Side-chain substitutions in a minibinder against a TetR family regulator

The target was a TetR family transcriptional regulator from Acetobacterium.

Target sequence: MEKEKPIQKRTIINRQKIITAAKKLFNTKGYYQTNTKEIAKLAGVSTGSFYNYFPDKLEVFREIINDHLLENSASLLDLINALNERPEQARESMIRYIHDGMDTAYKNLVMFQDYDSLVIAYPELGTTVNAVTNEIMAALHNFCTQSPHVKRRTANPLVMSQMTFFMVQGISIFISKLPDDIDKNEYEEQLAEIAYWYLFGD

Starting minibinder sequence: SSSSIASILSSLFNSGEKYFFFVFIIIILEFFLDELSEEDKEELRELLDETEEMVSKMMNPDFIKQFYDWARKKLE

Here is the predicted structure of the unmutated complex.
Amino acid sequence: MEKEKPIQKRTIINRQKIITAAKKLFNTKGYYQTNTKEIAKLAGVSTGSFYNYFPDKLEVFREIINDHLLENSASLLDLINALNERPEQARESMIRYIHDGMDTAYKNLVMFQDYDSLVIAYPELGTTVNAVTNEIMAALHNFCTQSPHVKRRTANPLVMSQMTFFMVQGISIFISKLPDDIDKNEYEEQLAEIAYWYLFGD
Amino acid sequence: SSSSIASILSSLFNSGEKYFFFVFIIIILEFFLDELSEEDKEELRELLDETEEMVSKMMNPDFIKQFYDWARKKLE
Repeated sequence: MEKEKPIQKRTIINRQKIITAAKKLFNTKGYYQTNTKEIAKLAGVSTGSFYNYFPDKLEVFREIINDHLLENSASLLDLINALNERPEQARESMIRYIHDGMDTAYKNLVMFQDYDSLVIAYPELGTTVNAVTNEIMAALHNFCTQSPHVKRRTANPLVMSQMTFFMVQGISIFISKLPDDIDKNEYEEQLAEIAYWYLFGD
Repeated sequence: SSSSIASILSSLFNSGEKYFFFVFIIIILEFFLDELSEEDKEELRELLDETEEMVSKMMNPDFIKQFYDWARKKLE
């Protein structure tokens, strides 16, 4: 009898139900206004069962942030590979990357805002974030240094990598805060065009 | 008194526009460094000193250190 396989599958499903419920509540009401009883109820599990998977809501929040960051890291590394391997498709690749990133940002805006205050109070939230962003920024810096297709906007490719990162982040946040009746797709396309031109434009 | 470069940057930082804060520092130090007075440079050094610790708690401290080291070197 394979008791462990049914238990392991149920454990995975219940853990994911908690993560999905928590992500929804954290993004609709905010981290501070959400409690574990609400998460358990939305997930369809008992409050006691919640504590079988997570010691508190902070650990659920941490896992959601870490999962998002790993997905973004993988997406950026895929973009960098595409820019190196298919430079003639760079514009299309960047437009798609920006669009997909903005879709994630819209869905998670409240959590990302709460992260800024939480990481000050609980620095351990930043451990995985800092390690992954070191890898991301090193990859971006290396791309700006090594690519024969990247234009020299400044003498220092580190500065180009930082400018690209900060510009995209800042404009992305601006777009995400625009009123809901604004067509954000045009702004996303313009962000992608500016980033493309900065790296590759004549 | 005036609307100094450091005062404008401080306003961006205090409004929570940290990424634009970094972008404008890069623009100023890469393209407008020769137009800064010594007073402007001293005010910018003070602004960097006042902001680095808070930003390092919110963002990747390794990259913040790299950015601030670069900026301080430009202002030497």

All structures and binding outcomes described here were predicted computationally, and none was measured.

The first round put glutamate in place of the binder's Phe20, and the modelled interface deteriorated sharply. The phenylalanine, on helix 2, had rested against target Gly170 and Ile171, whereas glutamate only grazed Gly170. This nonpolar patch probably offered a carboxylate nothing to compensate for lost water. The starting design remained the incumbent.

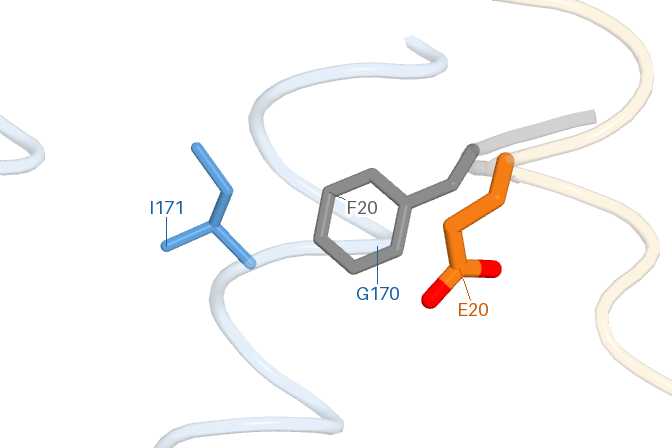
Glutamate (orange) in place of binder Phe20 (gray), with target Gly170 and Ile171 in blue. Only one of the repeated predictions is pictured each time, with dashes for its possible hydrogen bonds; some don't hold up in repeat predictions, and the text doesn't count them.

With leucine in place of Phe20 and phenylalanine in place of Val23, the binder was predicted to bind better, and both substitutions were carried forward. Leu20 kept target Gly170 but not Ile171. Phe23 met the same target residues as valine, Met163, Phe166 and Met167, and may have filled that hydrophobic surface more completely, although neither substitution was tested alone. Among other shifts, binder Glu17 gained a salt bridge to target Lys177.

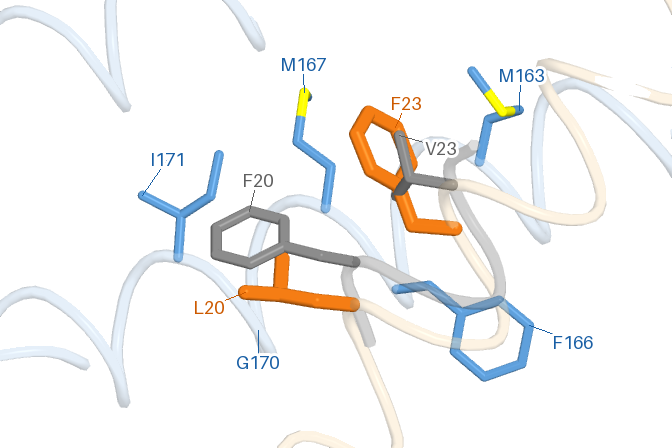
Phenylalanine in place of Val23 and leucine in place of Phe20, with target Met163, Phe166, Met167, Gly170 and Ile171.

Isoleucine in place of Met58, together with glutamate in place of Gln66, scored above the incumbent and replaced it. On helix 3, Ile58 retained methionine's contacts with target Asp116 and Ile120 and added Val119, while binder Phe31 reached target Thr154. Position 66, on helix 4, had no lasting contact in either form. A closer fit of the branched side chain was therefore a plausible, though unproven, explanation.

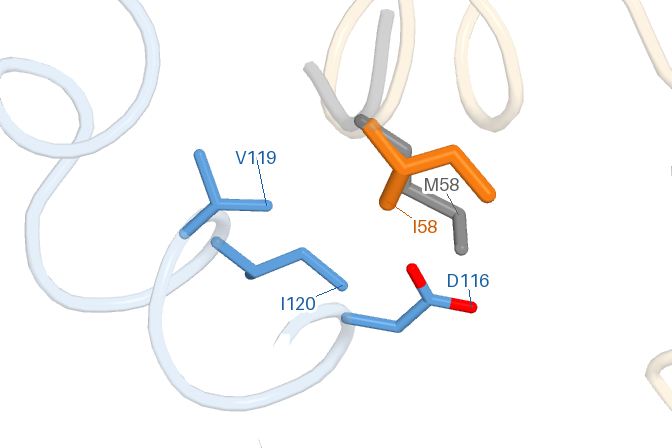
Isoleucine in place of Met58, with target Asp116, Val119 and Ile120.

The fourth round, with phenylalanine in place of Leu20 and alanine in place of Phe23, was computed to be strongly unfavorable. Phe20 recovered target Ile171, but Ala23 reached only Met163, losing the target's Phe166 and Met167. A methyl group presumably left much of this hydrophobic surface uncovered.

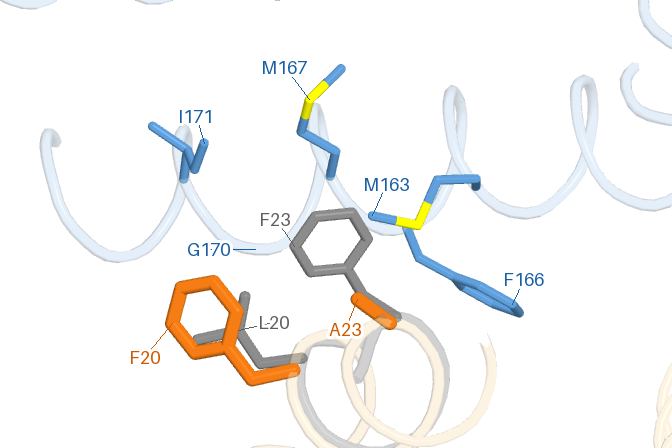
Alanine in place of Phe23 and phenylalanine in place of Leu20, with target Met163, Phe166, Met167, Gly170 and Ile171.

A design with glutamine in place of Lys18 and alanine in place of Phe67 scored far below the incumbent. Neutral glutamine gave up the salt bridge from helix 2 to target Asp116, while position 67, on helix 4, made only glancing contact before and after. Binder Ile58 also came away from target Asp116, Val119 and Ile120, suggesting that the charge pair, the aromatic ring or both had helped hold helix 3 in position.

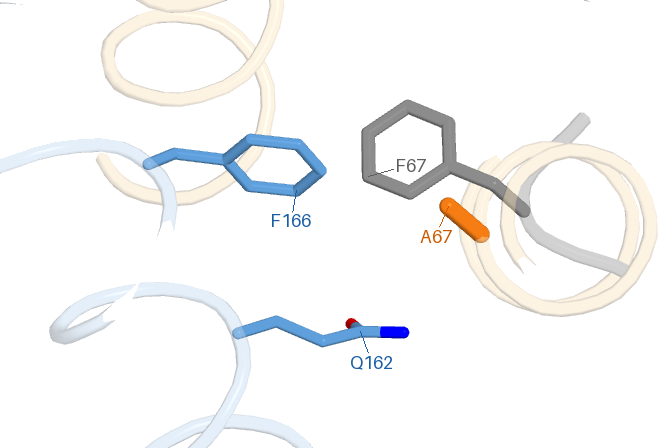
Alanine in place of Phe67, with target Gln162 and Phe166.

Next came asparagine in place of Leu20 and phenylalanine in place of Lys57, and predicted binding was much worse. Leu20 had lain against target Gly170, and Lys57, on helix 3, had brushed target Val119 and Ile120. The variant could not be placed reliably on the target, so no new contacts were available to explain the result.

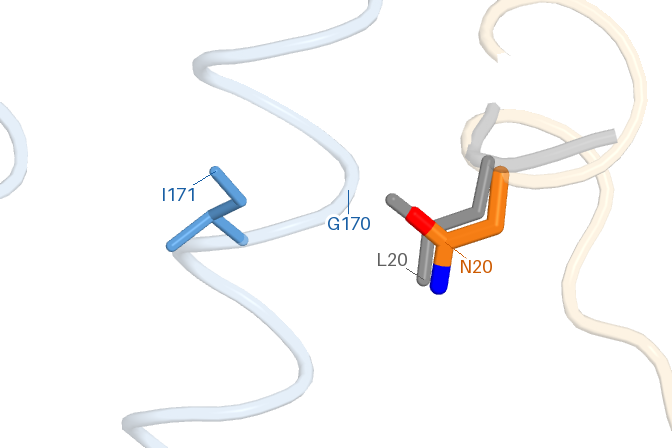
Asparagine in place of Leu20, with target Gly170 and Ile171.

When valine was put in place of Ile26 and methionine in place of Glu30, both on helix 2, the modelled interface deteriorated greatly. Ile26 had spanned target Gln162, Met163 and Phe166, but valine, one carbon smaller, kept only Met163. Met30 retained target Val159 and added Thr154, which binder Phe31 lost. Thinner packing at position 26 may have been responsible, though removing the charge at position 30 could also have mattered.

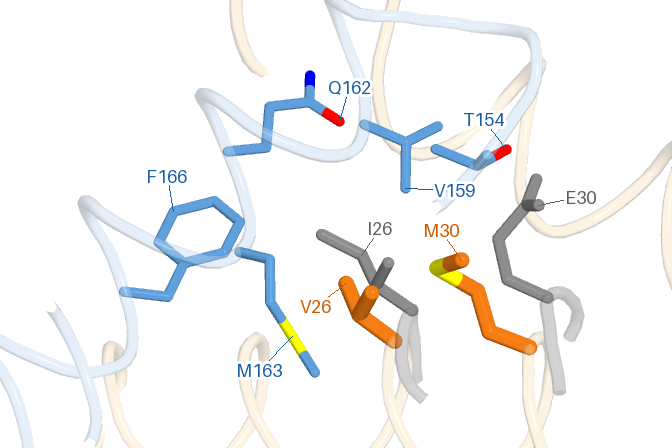
Valine in place of Ile26 and methionine in place of Glu30, with target Thr154, Val159, Gln162, Met163 and Phe166.

The eighth round combined alanine in place of Phe23 with phenylalanine in place of Ile58 and scored far below the incumbent. No dependable arrangement of the complex emerged, leaving the cause uncertain. The pair removed the ring that had covered target Met163, Phe166 and Met167, and added bulk where isoleucine had fitted against target Asp116, Val119 and Ile120.

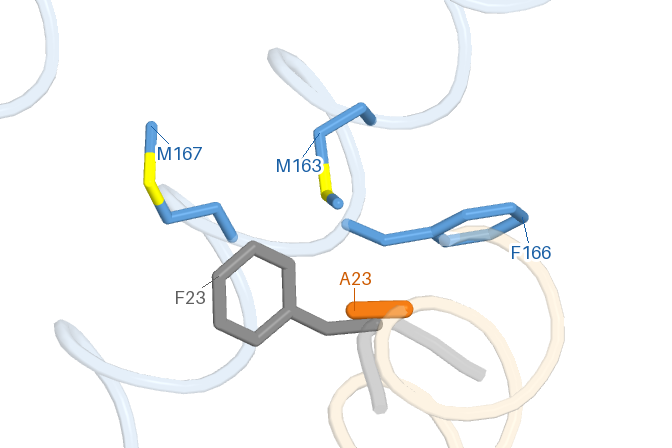
Alanine in place of Phe23, with target Met163, Phe166 and Met167.

Tyrosine in place of Phe31 left predicted binding essentially unchanged and was not retained. On helix 2, the phenylalanine had leaned on target Thr154, whereas tyrosine skimmed the target's Arg153, Thr154 and Tyr198. Binder Trp70 also gained contact with target Val159. The fairly polar surroundings appeared to accommodate a hydroxyl without rewarding it.

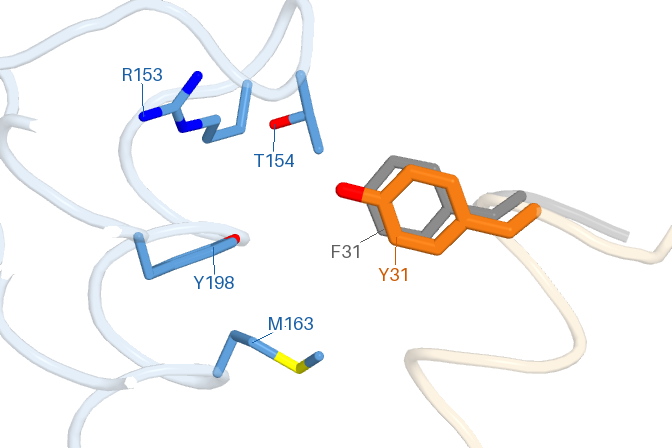
Tyrosine in place of Phe31, with target Arg153, Thr154, Met163 and Tyr198.

Tyrosine in place of Lys57 was computed to be highly unfavorable. Lysine had made marginal contact with target Val119 and Ile120, and tyrosine was similarly loose against Val119 and Pro123, so the contacts did not account for the loss. The result did suggest that the aromatic ring at this position could have contributed to the outcome of the sixth round.

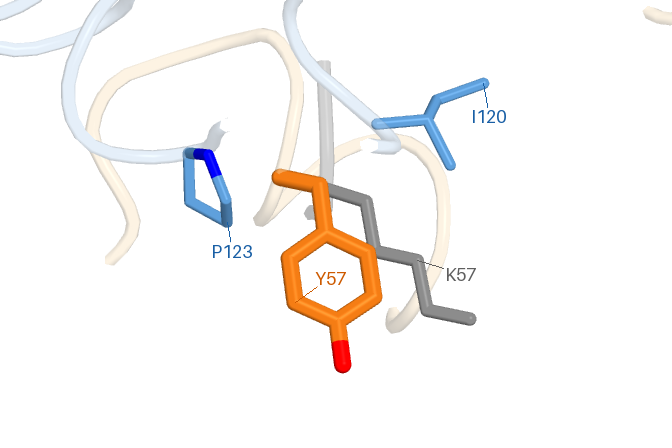
Tyrosine in place of Lys57, with target Ile120 and Pro123.

With lysine in place of Ser10, the design scored about level with the incumbent, which was kept. Neither side chain engaged the target consistently from this site on helix 1, which probably explained the tolerance. Binder Phe31 lost its contact with target Thr154 at no evident cost.

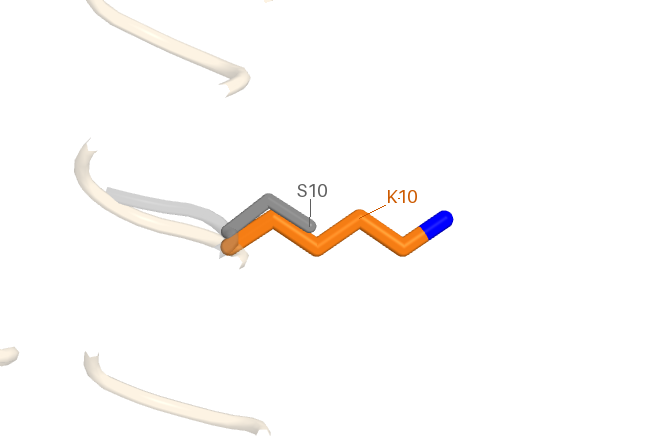
Lysine in place of binder Ser10, with no target residue near enough to be drawn.

The twelfth round introduced phenylalanine in place of Tyr19 and asparagine in place of Met59, and the design was predicted to bind far worse. On helix 2, Phe19 preserved tyrosine's contacts with target Phe165, Phe166, Gln169 and Ile173. In the loop after helix 3, Met59 had lightly touched target Asn130 and Phe166, whereas Asn59 grazed Tyr115, Val129 and Asn130. The neighboring binder residue Asn60 lost its packing and a hydrogen bond with target Asn130. A rearranged loop was thus a possible cause, but a role for the missing hydroxyl could not be excluded.

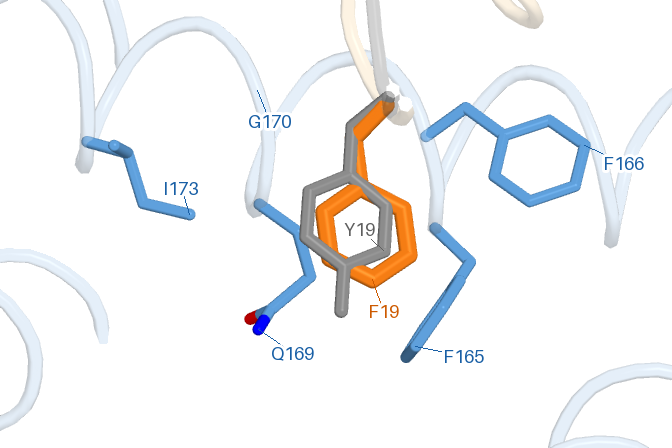
Phenylalanine in place of Tyr19, with target Phe165, Phe166, Gln169, Gly170 and Ile173.

Leucine in place of Ile27 improved the modelled interface, and this design became the incumbent. Both isomers sat against target Met163 from helix 2, but contacts appeared elsewhere: binder Glu30, Met59 and Trp70 settled against target Thr154, Phe166 and Val159, respectively. Leucine branches farther from the backbone and suits a helix better, which may have let the surrounding surfaces fit more closely.

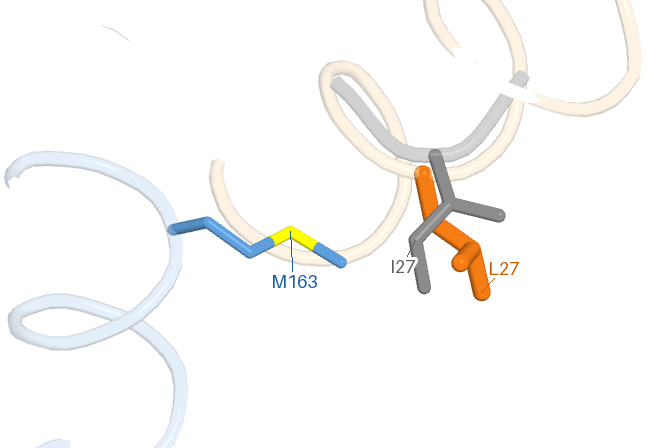
Leucine in place of Ile27, with target Met163.

Glutamine in place of Tyr19, paired with valine in place of Phe31, scored far below the new incumbent. Gln19 kept target Phe166 and Gln169 and added Gly170, but lost the hydrophobic Phe165 and Ile173. Val31 made no sustained contact where phenylalanine had reached target Thr154 and Met163. The loss of either ring could have been responsible.

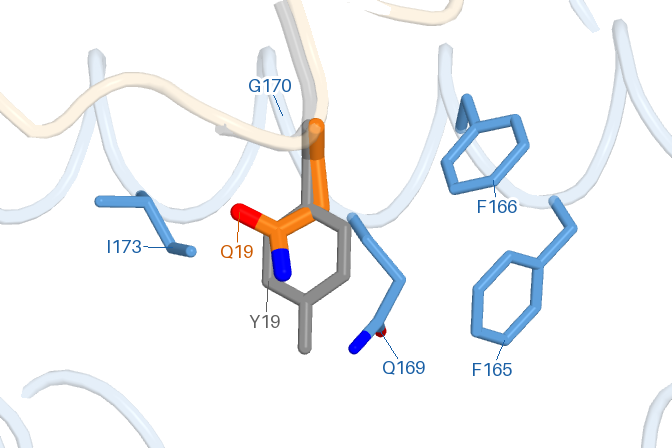
Glutamine in place of Tyr19, with target Phe165, Phe166, Gln169, Gly170 and Ile173.

After tyrosine was put in place of Phe23 and phenylalanine in place of Met54, the modelled interface held steady, and neither was adopted. Tyr23 still covered target Met163, Phe166 and Met167, and Phe54, on helix 3, met target Ile120 as methionine had. Both sites seemed to accept another large side chain that preserved the packing.

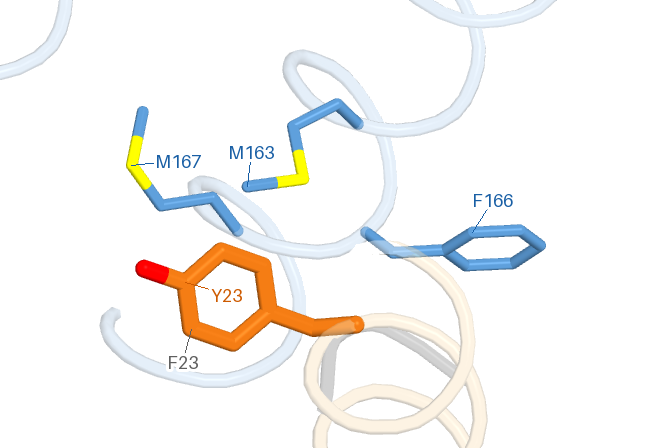
Tyrosine in place of Phe23, with target Met163, Phe166 and Met167.

Asparagine in place of Glu30 and histidine in place of Ile58 were together computed to be very unfavorable. The shorter Asn30 kept target Val159 but lost Thr154, while His58 kept target Ile120 but lost Asp116 and Val119. A flat, polar imidazole was probably a poor match for a partly aliphatic patch, although its effect could not be separated from that of Asn30.

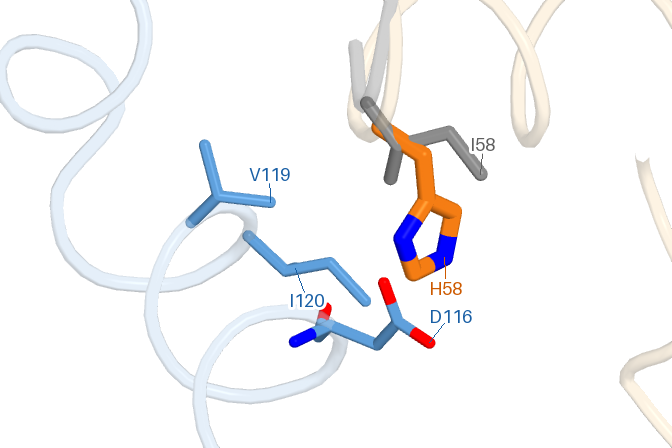
Histidine in place of Ile58, with target Asp116, Val119 and Ile120.

With histidine in place of both Lys18 and Phe63, the binder was predicted to bind much worse. His18, shorter than lysine and mostly uncharged, lost the salt bridge to target Asp116. On helix 4, Phe63 had rested on target Gln162 and Phe166, whereas His63 lay against Thr133, Asn134 and Met137 and hydrogen-bonded to Asn134. These new contacts apparently did not make up for those given up.

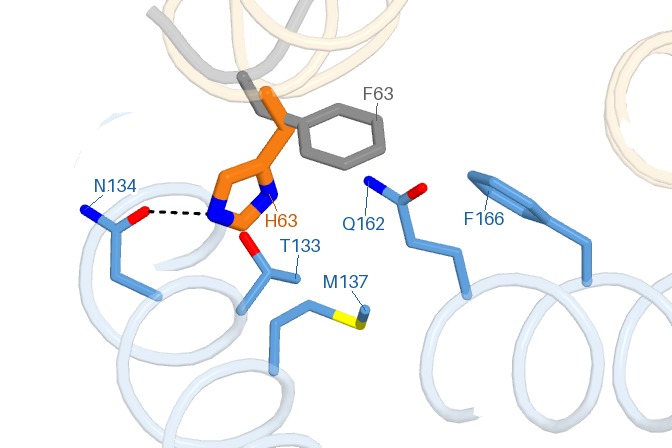
Histidine in place of Phe63, with target Thr133, Asn134, Met137, Gln162 and Phe166.

The best design overall was that of the thirteenth round. It carried leucine in place of Phe20, phenylalanine in place of Val23, leucine in place of Ile27, isoleucine in place of Met58 and glutamate in place of Gln66. It scored far above the starting design, and its interface was predicted with confidence.

Final sequence: SSSSIASILSSLFNSGEKYLFFFFIILILEFFLDELSEEDKEELRELLDETEEMVSKIMNPDFIKEFYDWARKKLE

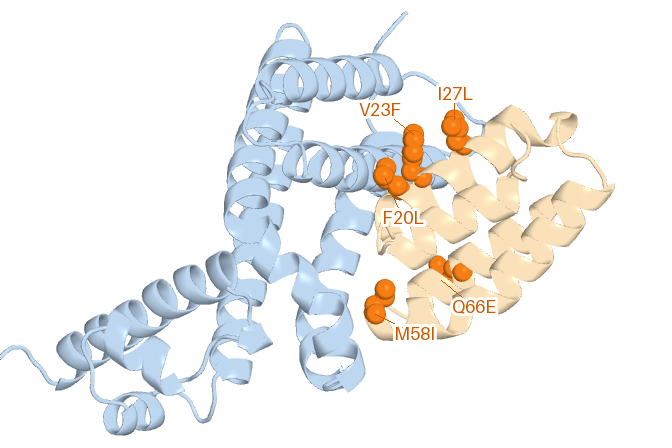
The final complex, with the target in pale blue, the binder in pale orange and the side chains that differ from the start as orange spheres.

Taken together, the predictions favored a binder whose helix 2 laid large, mostly nonpolar side chains along the target surface around Met163, Phe166 and Gly170. This meant tyrosine at binder position 19, a hydrophobic residue at 20, aromatic rings at 23 and 31, isoleucine at 26 and leucine at 27, with the untested Phe22 also covering target Phe166. Around this core they favored binder Ile58 against target Val119 and Ile120, and salt bridges from binder Lys18 and the untested Glu17 to target Asp116 and Lys177, respectively. The binder's Glu30, Met54, Met59, Asn60, Phe63 and Trp70 completed the interface.

The clearest things to avoid, each computed to be unfavorable alone, were glutamate at binder position 20 and tyrosine at 57. On the less certain evidence of paired substitutions, the predictions also disfavored shrinking the side chains at 23, 26, 31 or 67, removing the charge at 18 or 30, and placing amides or histidine at the packing positions 19, 20, 58, 59 and 63.